Side-chain changes in a nanobody designed against a thioredoxin family protein

The target was a thioredoxin family protein, or possibly one domain of it, from the Bacteroidota/Chlorobiota group. The site lay mainly on two helical stretches of its surface. This account describes computed structures and predicted binding effects, none of them measured.

Target sequence: MKNVAILGSGCSKCKVLEQRLQDLKAAHALDISVVKVTDLEQIISHGVMMTPGLVIDGQLKSVGTVPKDSQLLEWLKE

Starting nanobody sequence: EVQLVESGGGLVQPGGSLRLSCTASGMISGIYSEGWYRQAPGNQRELAATIYSDGSTYYADSVKGRFTISRDKNTVYLQMNSLKPEDTAVYYCHLALLLRGGRIRHYWGQGTQVTVSS

Folding the sequences together gives this model.
């Protein structure tokens, strides 16, 4: 099981990223856990300067963007 | 009612090529992804390739560079080149629809056997 964290609170890109991850999880039956991290101090501690931050198994994969489904799947299948 | 019909499997020598086809029938709306899974004897079914509604593609590392997924109208193709014995499996067409309310509905083909042997 991979642990996925979305760093950010309430932004439009944050909501899109969350939905995209849930869609991928459902479409491919992925064994992943998706949580949102909304606490500002925790977001900053990951080095995220612009939301959303995407962290997979403790590694920061992207900031400030909503990656394409294919890119997300590649990271989730590593 | 959606039905998926695969074709194009068979027996081929190593280094050969096959082209799988998957034709969808019925009313189809809300396609999220179309793809091919495969299952070798004794293994779990694994994703080999998928194509998303925006046209972007994913390939498993084991097939990257050798397989190409594409679609044309209601048919999805998997071009398999440079086939290896390790590619021997039953290949299943998969369709994921995004329904209202955010649910994913899955459709599967019956599977087509691909055997790569000298």
């Amino acid at each position: 099981m991979k642990n996925v964290a979305i760093l950010g609170s309430g932004c439009s890109k944050c909501k899109v990223l969350e939905q995209r991850l849930q869609d991928l999880k459902a479409a491919h039956a992925l064994d992943i856990s998706v949580v949102k991290v909304t606490d500002l101090e925790q977001i900053i501690s990951h080095g995220v300067m612009m939301t959303p931050g995407l962290v997979i198994d403790g590694q920061l994969k992207s900031v400030g963007t909503v990656p394409k489904d294919s890119q997300l799947l590649e990271w989730l299948k590593e | 009612e959606v039905q998926l019909v695969e074709s194009g499997g068979g027996l081929v020598q190593p280094g050969g090529s096959l082209r799988l086809s998957c034709t969808a029938s019925g009313m189809i709306s809300g396609i999220y992804s179309e793809g091919w899974y495969r299952q070798a004897p004794g293994n779990q079914r694994e994703l080999a390739a998928t194509i998303y509604s925006d046209g972007s593609t994913y390939y498993a590392d084991s097939v990257k560079g050798r397989f190409t997924i594409s679609r044309d109208k209601n048919t999805v193709y998997l071009q398999m080149n440079s086939l290896k014995p390790e590619d021997t499996a039953v290949y299943y067409c998969h369709l994921a629809l995004l329904l209202r309310g955010g649910r994913i509905r899955h459709y599967w083909g019956q599977g087509t056997q691909v055997t790569v042997s000298s």

Numbering runs sequentially along each chain, without an antibody scheme. Each step altered the best design so far, termed the baseline, and every changed residue belonged to the binder.

The first step was Tyr32→Arg in CDR1, where the tyrosine lay against the target's Asp23 and Ala27. The mutant was predicted to bind less avidly than the baseline, and no reliable pose emerged. Although arginine could in principle pair with Asp23, it probably replaced the flat ring's packing poorly.

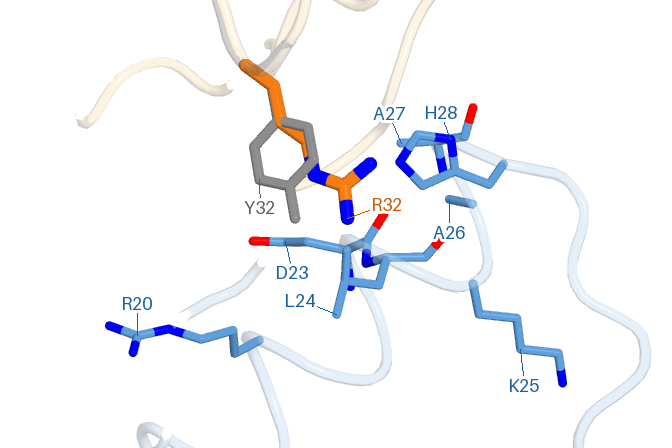
Tyr32→Arg overlaid on the baseline pose near target Asp23 and Ala27, with the old side chain gray, the new one orange and target residues blue. In every panel, a dashed line is a polar contact in that particular model; the text counts only contacts that most of the models share.

Ile104→Thr altered a CDR3 residue that rested on the target's Ala26. In the model, the change seemed to hurt. Its pose was uncertain, perhaps because the smaller, more polar threonine offered the alanine less hydrophobic cover.

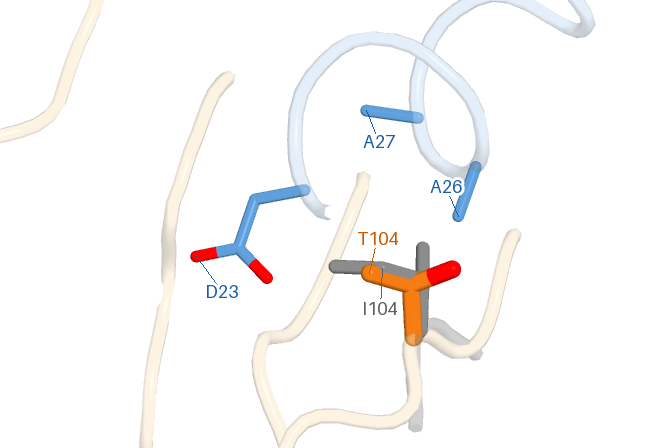
Ile104→Thr overlaid on the baseline pose near target Asp23, Ala26 and Ala27.

Ser33→Thr in CDR1 was paired with Asp54→Gln in CDR2. The serine grazed the target's Ala27 and His28, while the aspartate had no lasting contact. Built from the baseline, this variant was the weaker predicted binder and could not be placed reliably. Threonine's extra methyl may have crowded the interface, but neither change was tested alone.

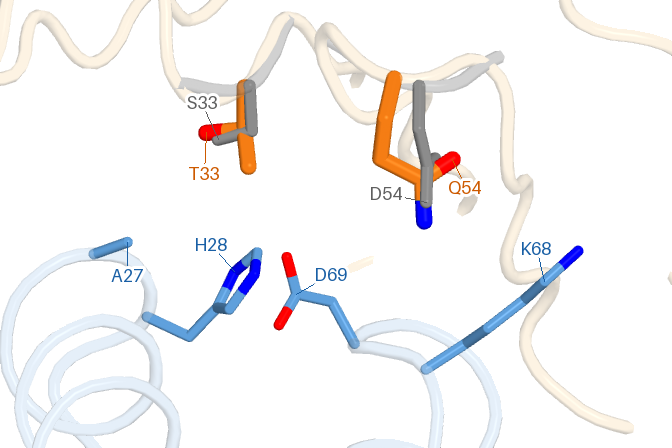
Ser33→Thr and Asp54→Gln overlaid on the baseline pose near target Ala27, His28, Lys68 and Asp69.

His106→Asn replaced a CDR3 residue that hydrogen-bonded to the target's Ala26 backbone and leaned on Ala27. It was expected to raise affinity and was carried forward. Asparagine kept the hydrogen bond but lost the packing. Elsewhere, the binder's Tyr32 gained packing and a hydrogen bond with target Asp69, and its Ser56 bonded to target Ser70. The smaller amide may have let the nanobody settle closer.

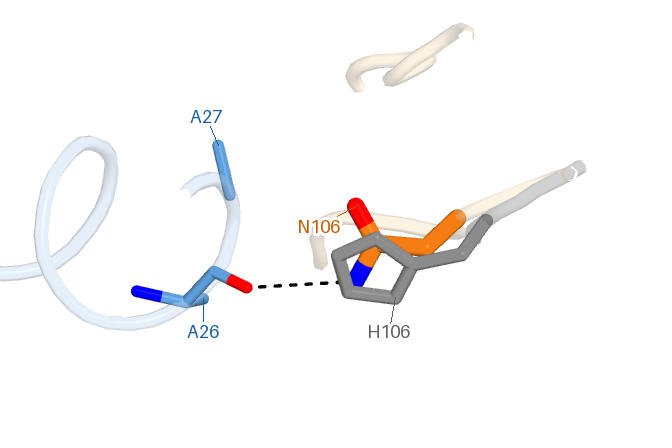
His106→Asn beside target Ala26 and Ala27.

Tyr52→Phe removed a hydroxyl in CDR2, where the tyrosine contacted the target's Leu24, Asp69 and Ser70 and hydrogen-bonded to His28. The mutant was predicted to bind more avidly and became the baseline. Phenylalanine retained the packing and added Leu73. The binder's Ser33 now hydrogen-bonded to target His28, its Leu47 lay against that histidine, and its Tyr32 reached target Leu24. A wholly nonpolar ring apparently suited the two leucines, while the histidine found another partner.

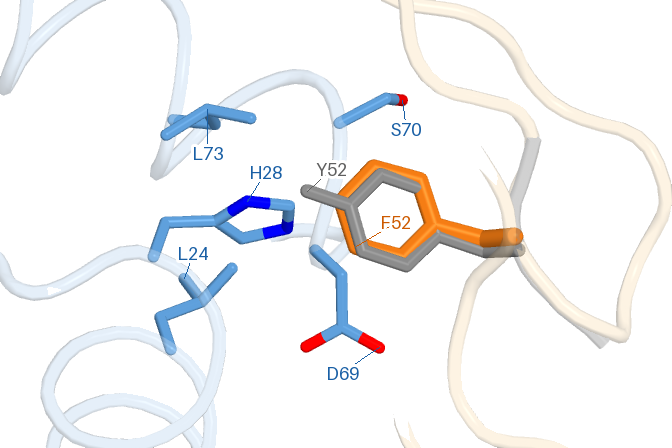
Tyr52→Phe among target Leu24, His28, Asp69, Ser70 and Leu73.

Tyr58→Gln changed a CDR2 residue lying across the target's Leu73, Glu74 and Lys77. By prediction, the change seemed to hurt badly, leaving no dependable pose. A flexible polar amide was probably a poor cover for the leucine.

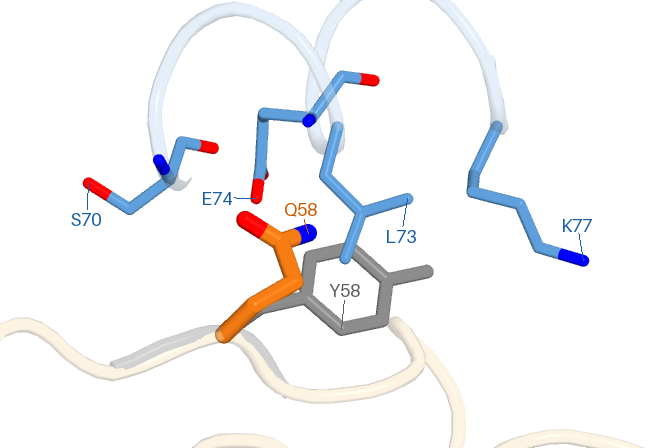
Tyr58→Gln overlaid on the baseline pose near target Leu73, Glu74 and Lys77.

Thr50→Ser removed a methyl group from a CDR2 residue seated against the target's His28. This variant was the weaker binder in the calculation. Serine only brushed the histidine, and the binder also lost Ser33's hydrogen bond to it and Tyr32's contact with target Leu24. The methyl probably helped hold this region together.

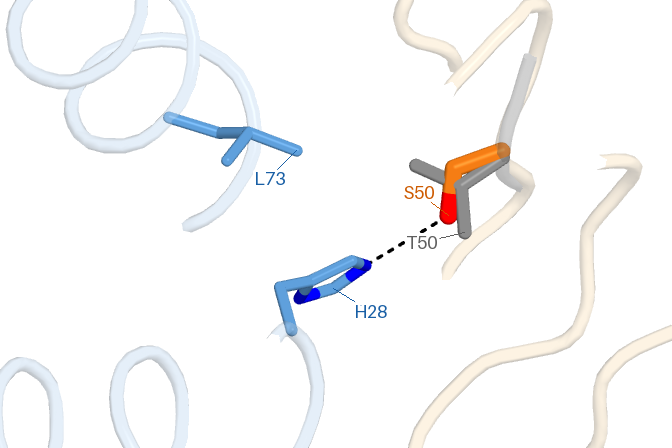
Thr50→Ser beside target His28 and Leu73.

The next step combined Tyr32→Asp, Thr50→Val and, in CDR3, Leu98→Tyr. On the target, the tyrosine covered Asp23, Leu24, Ala27 and Asp69 and hydrogen-bonded to Asp69, the threonine met His28, and the leucine skimmed Asp23. The combination was expected to lower affinity sharply and gave no credible pose. Exchanging a ring for a negative charge between two aspartates was a plausible cause, though it was not isolated.

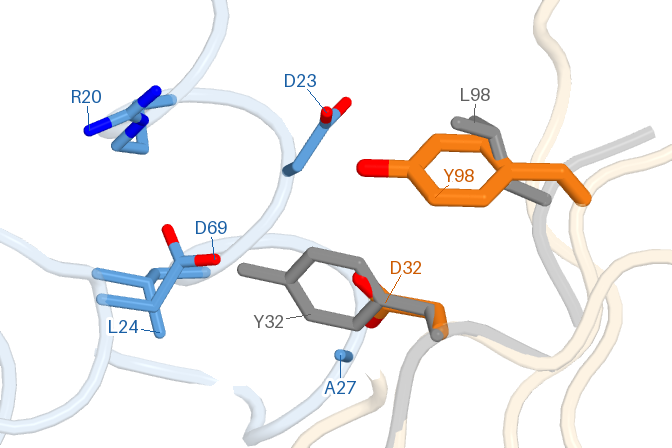
Tyr32→Asp and Leu98→Tyr overlaid on the baseline pose near target Asp23, Leu24, Ala27 and Asp69.

Thr50→Tyr enlarged the residue resting on the target's His28. The mutant was predicted to bind far less avidly, and its placement was unresolved. With serine apparently too small and tyrosine probably too bulky, the position seemed to demand a close fit.

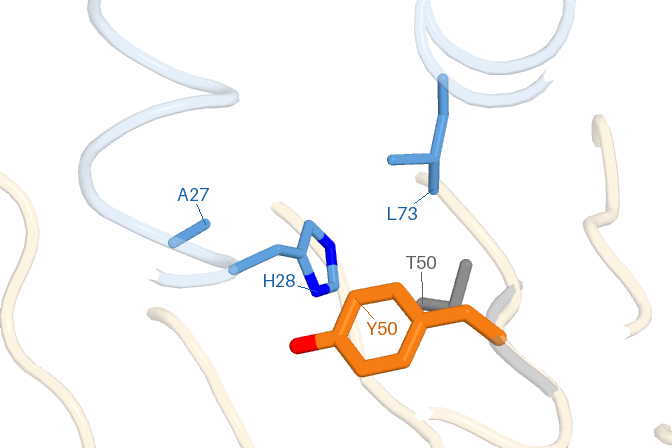
Thr50→Tyr overlaid on the baseline pose near target Ala27, His28 and Leu73.

Ser56→Thr in CDR2 came with Tyr58→His and Ile104→Asn. The serine hydrogen-bonded to the target's Ser70, the tyrosine spanned Leu73, Glu74 and Lys77, and the isoleucine by now covered Asp23, Ala26 and Ala27. In the model, these changes seemed very harmful, and no trustworthy pose remained. Making two packing residues more polar may have been responsible, but the contributions could not be separated.

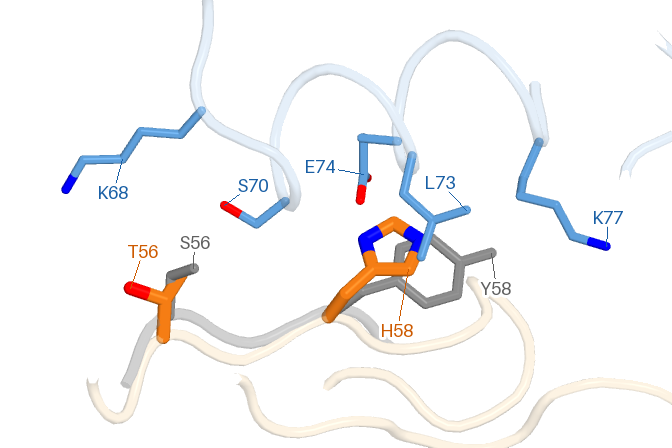
Ser56→Thr and Tyr58→His overlaid on the baseline pose near target Ser70, Leu73, Glu74 and Lys77.

Ser56→Gly and Tyr58→Val shrank the residues that bonded to the target's Ser70 and spanned its Leu73, Glu74 and Lys77, respectively. This variant was the stronger predicted binder and became the baseline. Glycine scarcely reached Ser70, while valine nestled against Ser70, Leu73 and Lys77. In the binder's framework, Asp61 formed a salt bridge with target Lys77, although Lys64 also approached that like charge and Leu47 left target His28. The reduced bulk may have drawn the framework toward Lys77, but the credit belonged to the pair.

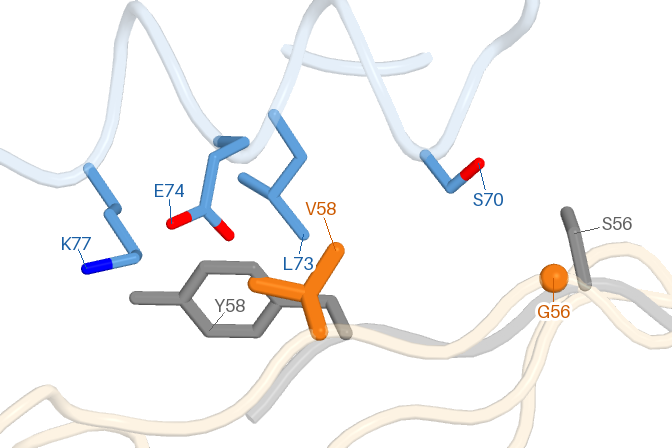
Ser56→Gly and Tyr58→Val beside target Ser70, Leu73, Glu74 and Lys77.

Val58→Tyr was then combined with Ile104→Leu. The valine touched the target's Ser70, Leu73 and Lys77, and the isoleucine its Asp23, Ala26 and Ala27. Together they were expected to lower affinity. Leucine kept the same partners, whereas tyrosine traded Ser70 for Glu74. The binder's Asp61 and Lys64 withdrew from target Lys77, and its Tyr32 from Leu24. The lost salt bridge suggested that the ring held the framework away, though leucine may have contributed.

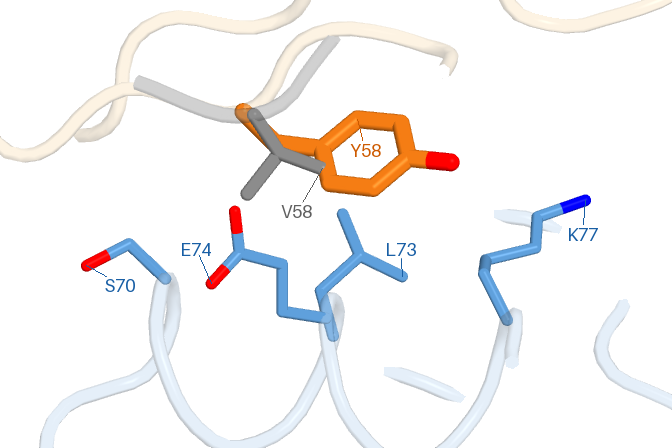
Val58→Tyr beside target Ser70, Leu73, Glu74 and Lys77.

Ala96→Ile enlarged a CDR3 residue in contact with the target's Ala27. The mutant was predicted to bind far less avidly and had no settled pose. Two closely apposed alanines probably left no room for a large branched side chain.

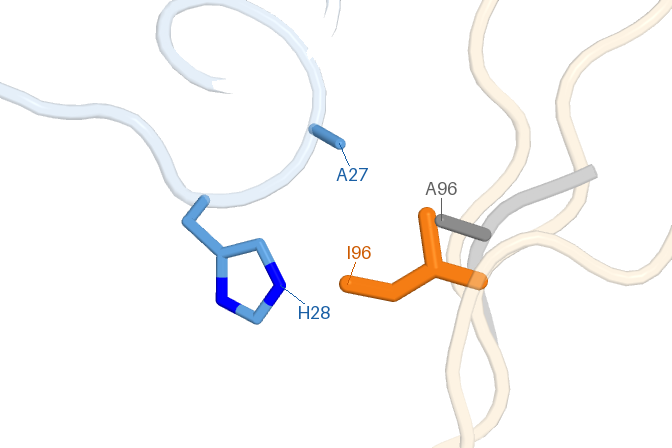
Ala96→Ile beside target Ala27 and His28.

Ala96→Ser, Leu98→Pro and Arg103→Pro were introduced together in CDR3. The alanine met the target's Ala27, the leucine grazed Asp23, and the arginine had no persistent partner. In the model, the changes seemed to help, and all three were retained. Serine stayed against Ala27, the binder's Asn106 gained contact with it, and neither proline steadily touched the target. The contacts explained little, although the prolines may have stiffened the loop in a useful shape.

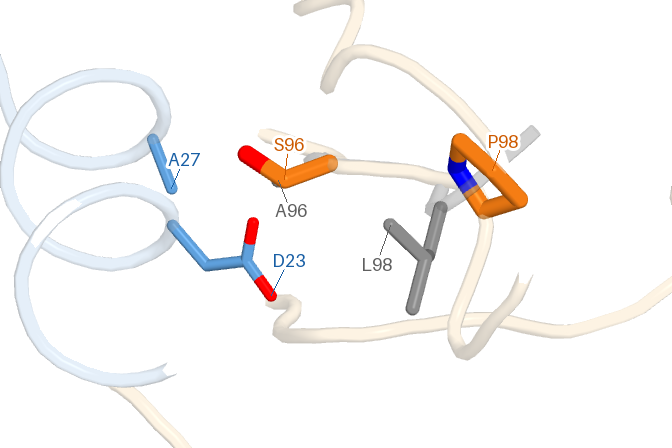
Ala96→Ser and Leu98→Pro near target Asp23 and Ala27.

Val58→Lys put a charge where valine contacted the target's Ser70, Leu73 and Lys77. This variant was by far the weaker predicted binder, with no reliable placement. Despite the nearby Glu74, lysine probably covered Leu73 poorly and was repelled by Lys77.

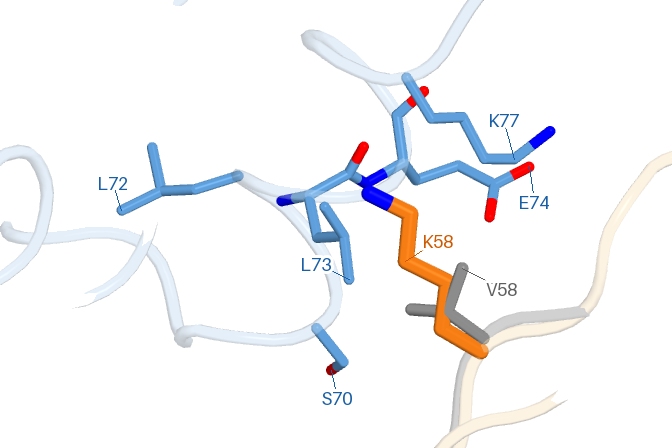
Val58→Lys overlaid on the baseline pose near target Ser70, Leu73, Glu74 and Lys77.

Ile104→Lys replaced the side chain covering the target's Asp23, Ala26 and Ala27. It was expected to lower affinity. The lysine made no lasting contact, even with Asp23, suggesting that nonpolar packing mattered more here than complementary charge.

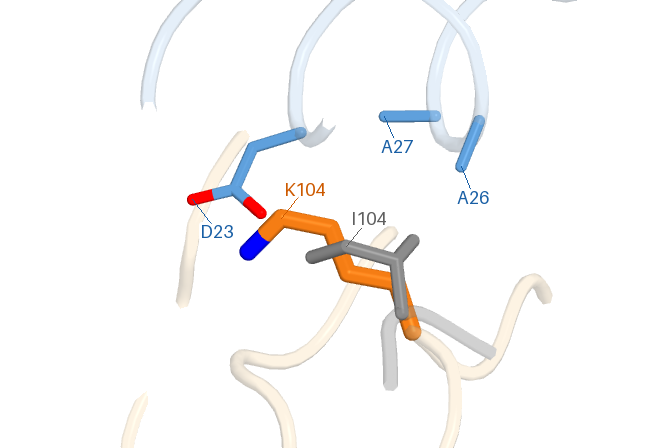
Ile104→Lys near target Asp23, Ala26 and Ala27.

Ile104→Thr was revisited on the current baseline, where isoleucine lay over those same three target residues. The mutant was again predicted to bind less avidly. Threonine only skimmed all three, probably being too short and polar to cover them.

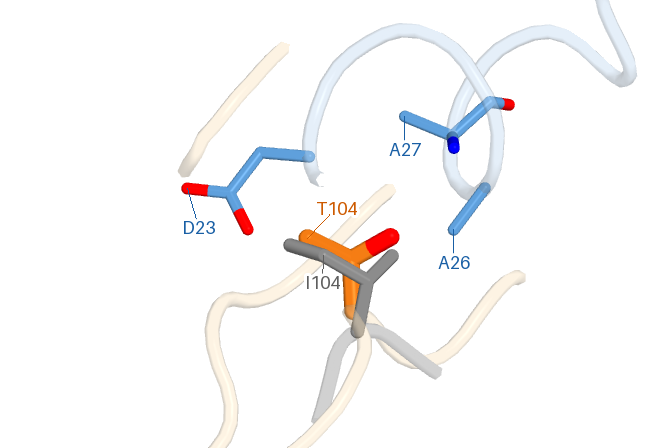
Ile104→Thr near target Asp23, Ala26 and Ala27.

The best design overall carried Tyr52→Phe, Ser56→Gly, Tyr58→Val, Ala96→Ser, Leu98→Pro, Arg103→Pro and His106→Asn. It was predicted to bind far better than the starting nanobody, with a confidently modelled interface.

Final nanobody sequence: EVQLVESGGGLVQPGGSLRLSCTASGMISGIYSEGWYRQAPGNQRELAATIFSDGGTVYADSVKGRFTISRDKNTVYLQMNSLKPEDTAVYYCHLSLPLRGGPIRNYWGQGTQVTVSS

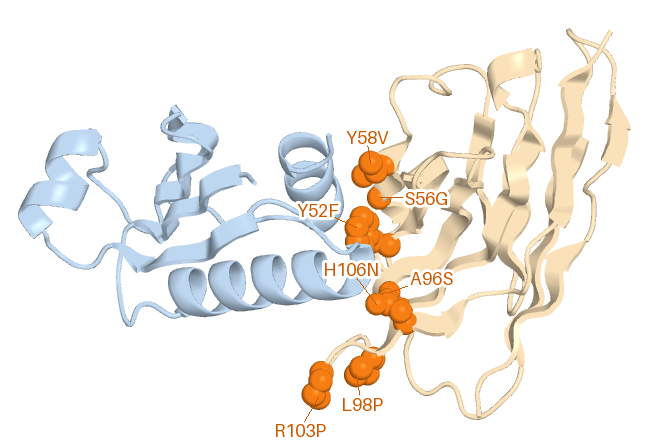
The final complex, with the target pale blue, the binder pale orange and side chains differing from the start as orange spheres.

Overall, the predictions favored closely fitted packing on both helices. In the binder, this meant tyrosine at position 32 between the target's Asp23 and Asp69, phenylalanine at 52 against its Leu24 and Leu73, and isoleucine at 104 over its Ala26 and Ala27. Position 58 needed a hydrophobic surface for target Leu73, best supplied by valine alongside glycine at 56. Position 50 suited threonine against target His28, and position 96 accepted a small alanine or serine against Ala27.

Polar contacts surrounded this packing in the final model. The binder's Ser33 and Tyr37 hydrogen-bonded to target His28, while its Asn106 and His94 bonded to the backbone of target Ala26 and Ala27, respectively. Its Asp61 and Lys64 formed salt bridges with target Lys77 and Glu74, respectively, though each also lay near a like charge. The predictions disfavored bulk at binder positions 50 and 96, serine at 50, and charged or more polar replacements at 32, 58 and 104, even where an opposite charge lay nearby on the target.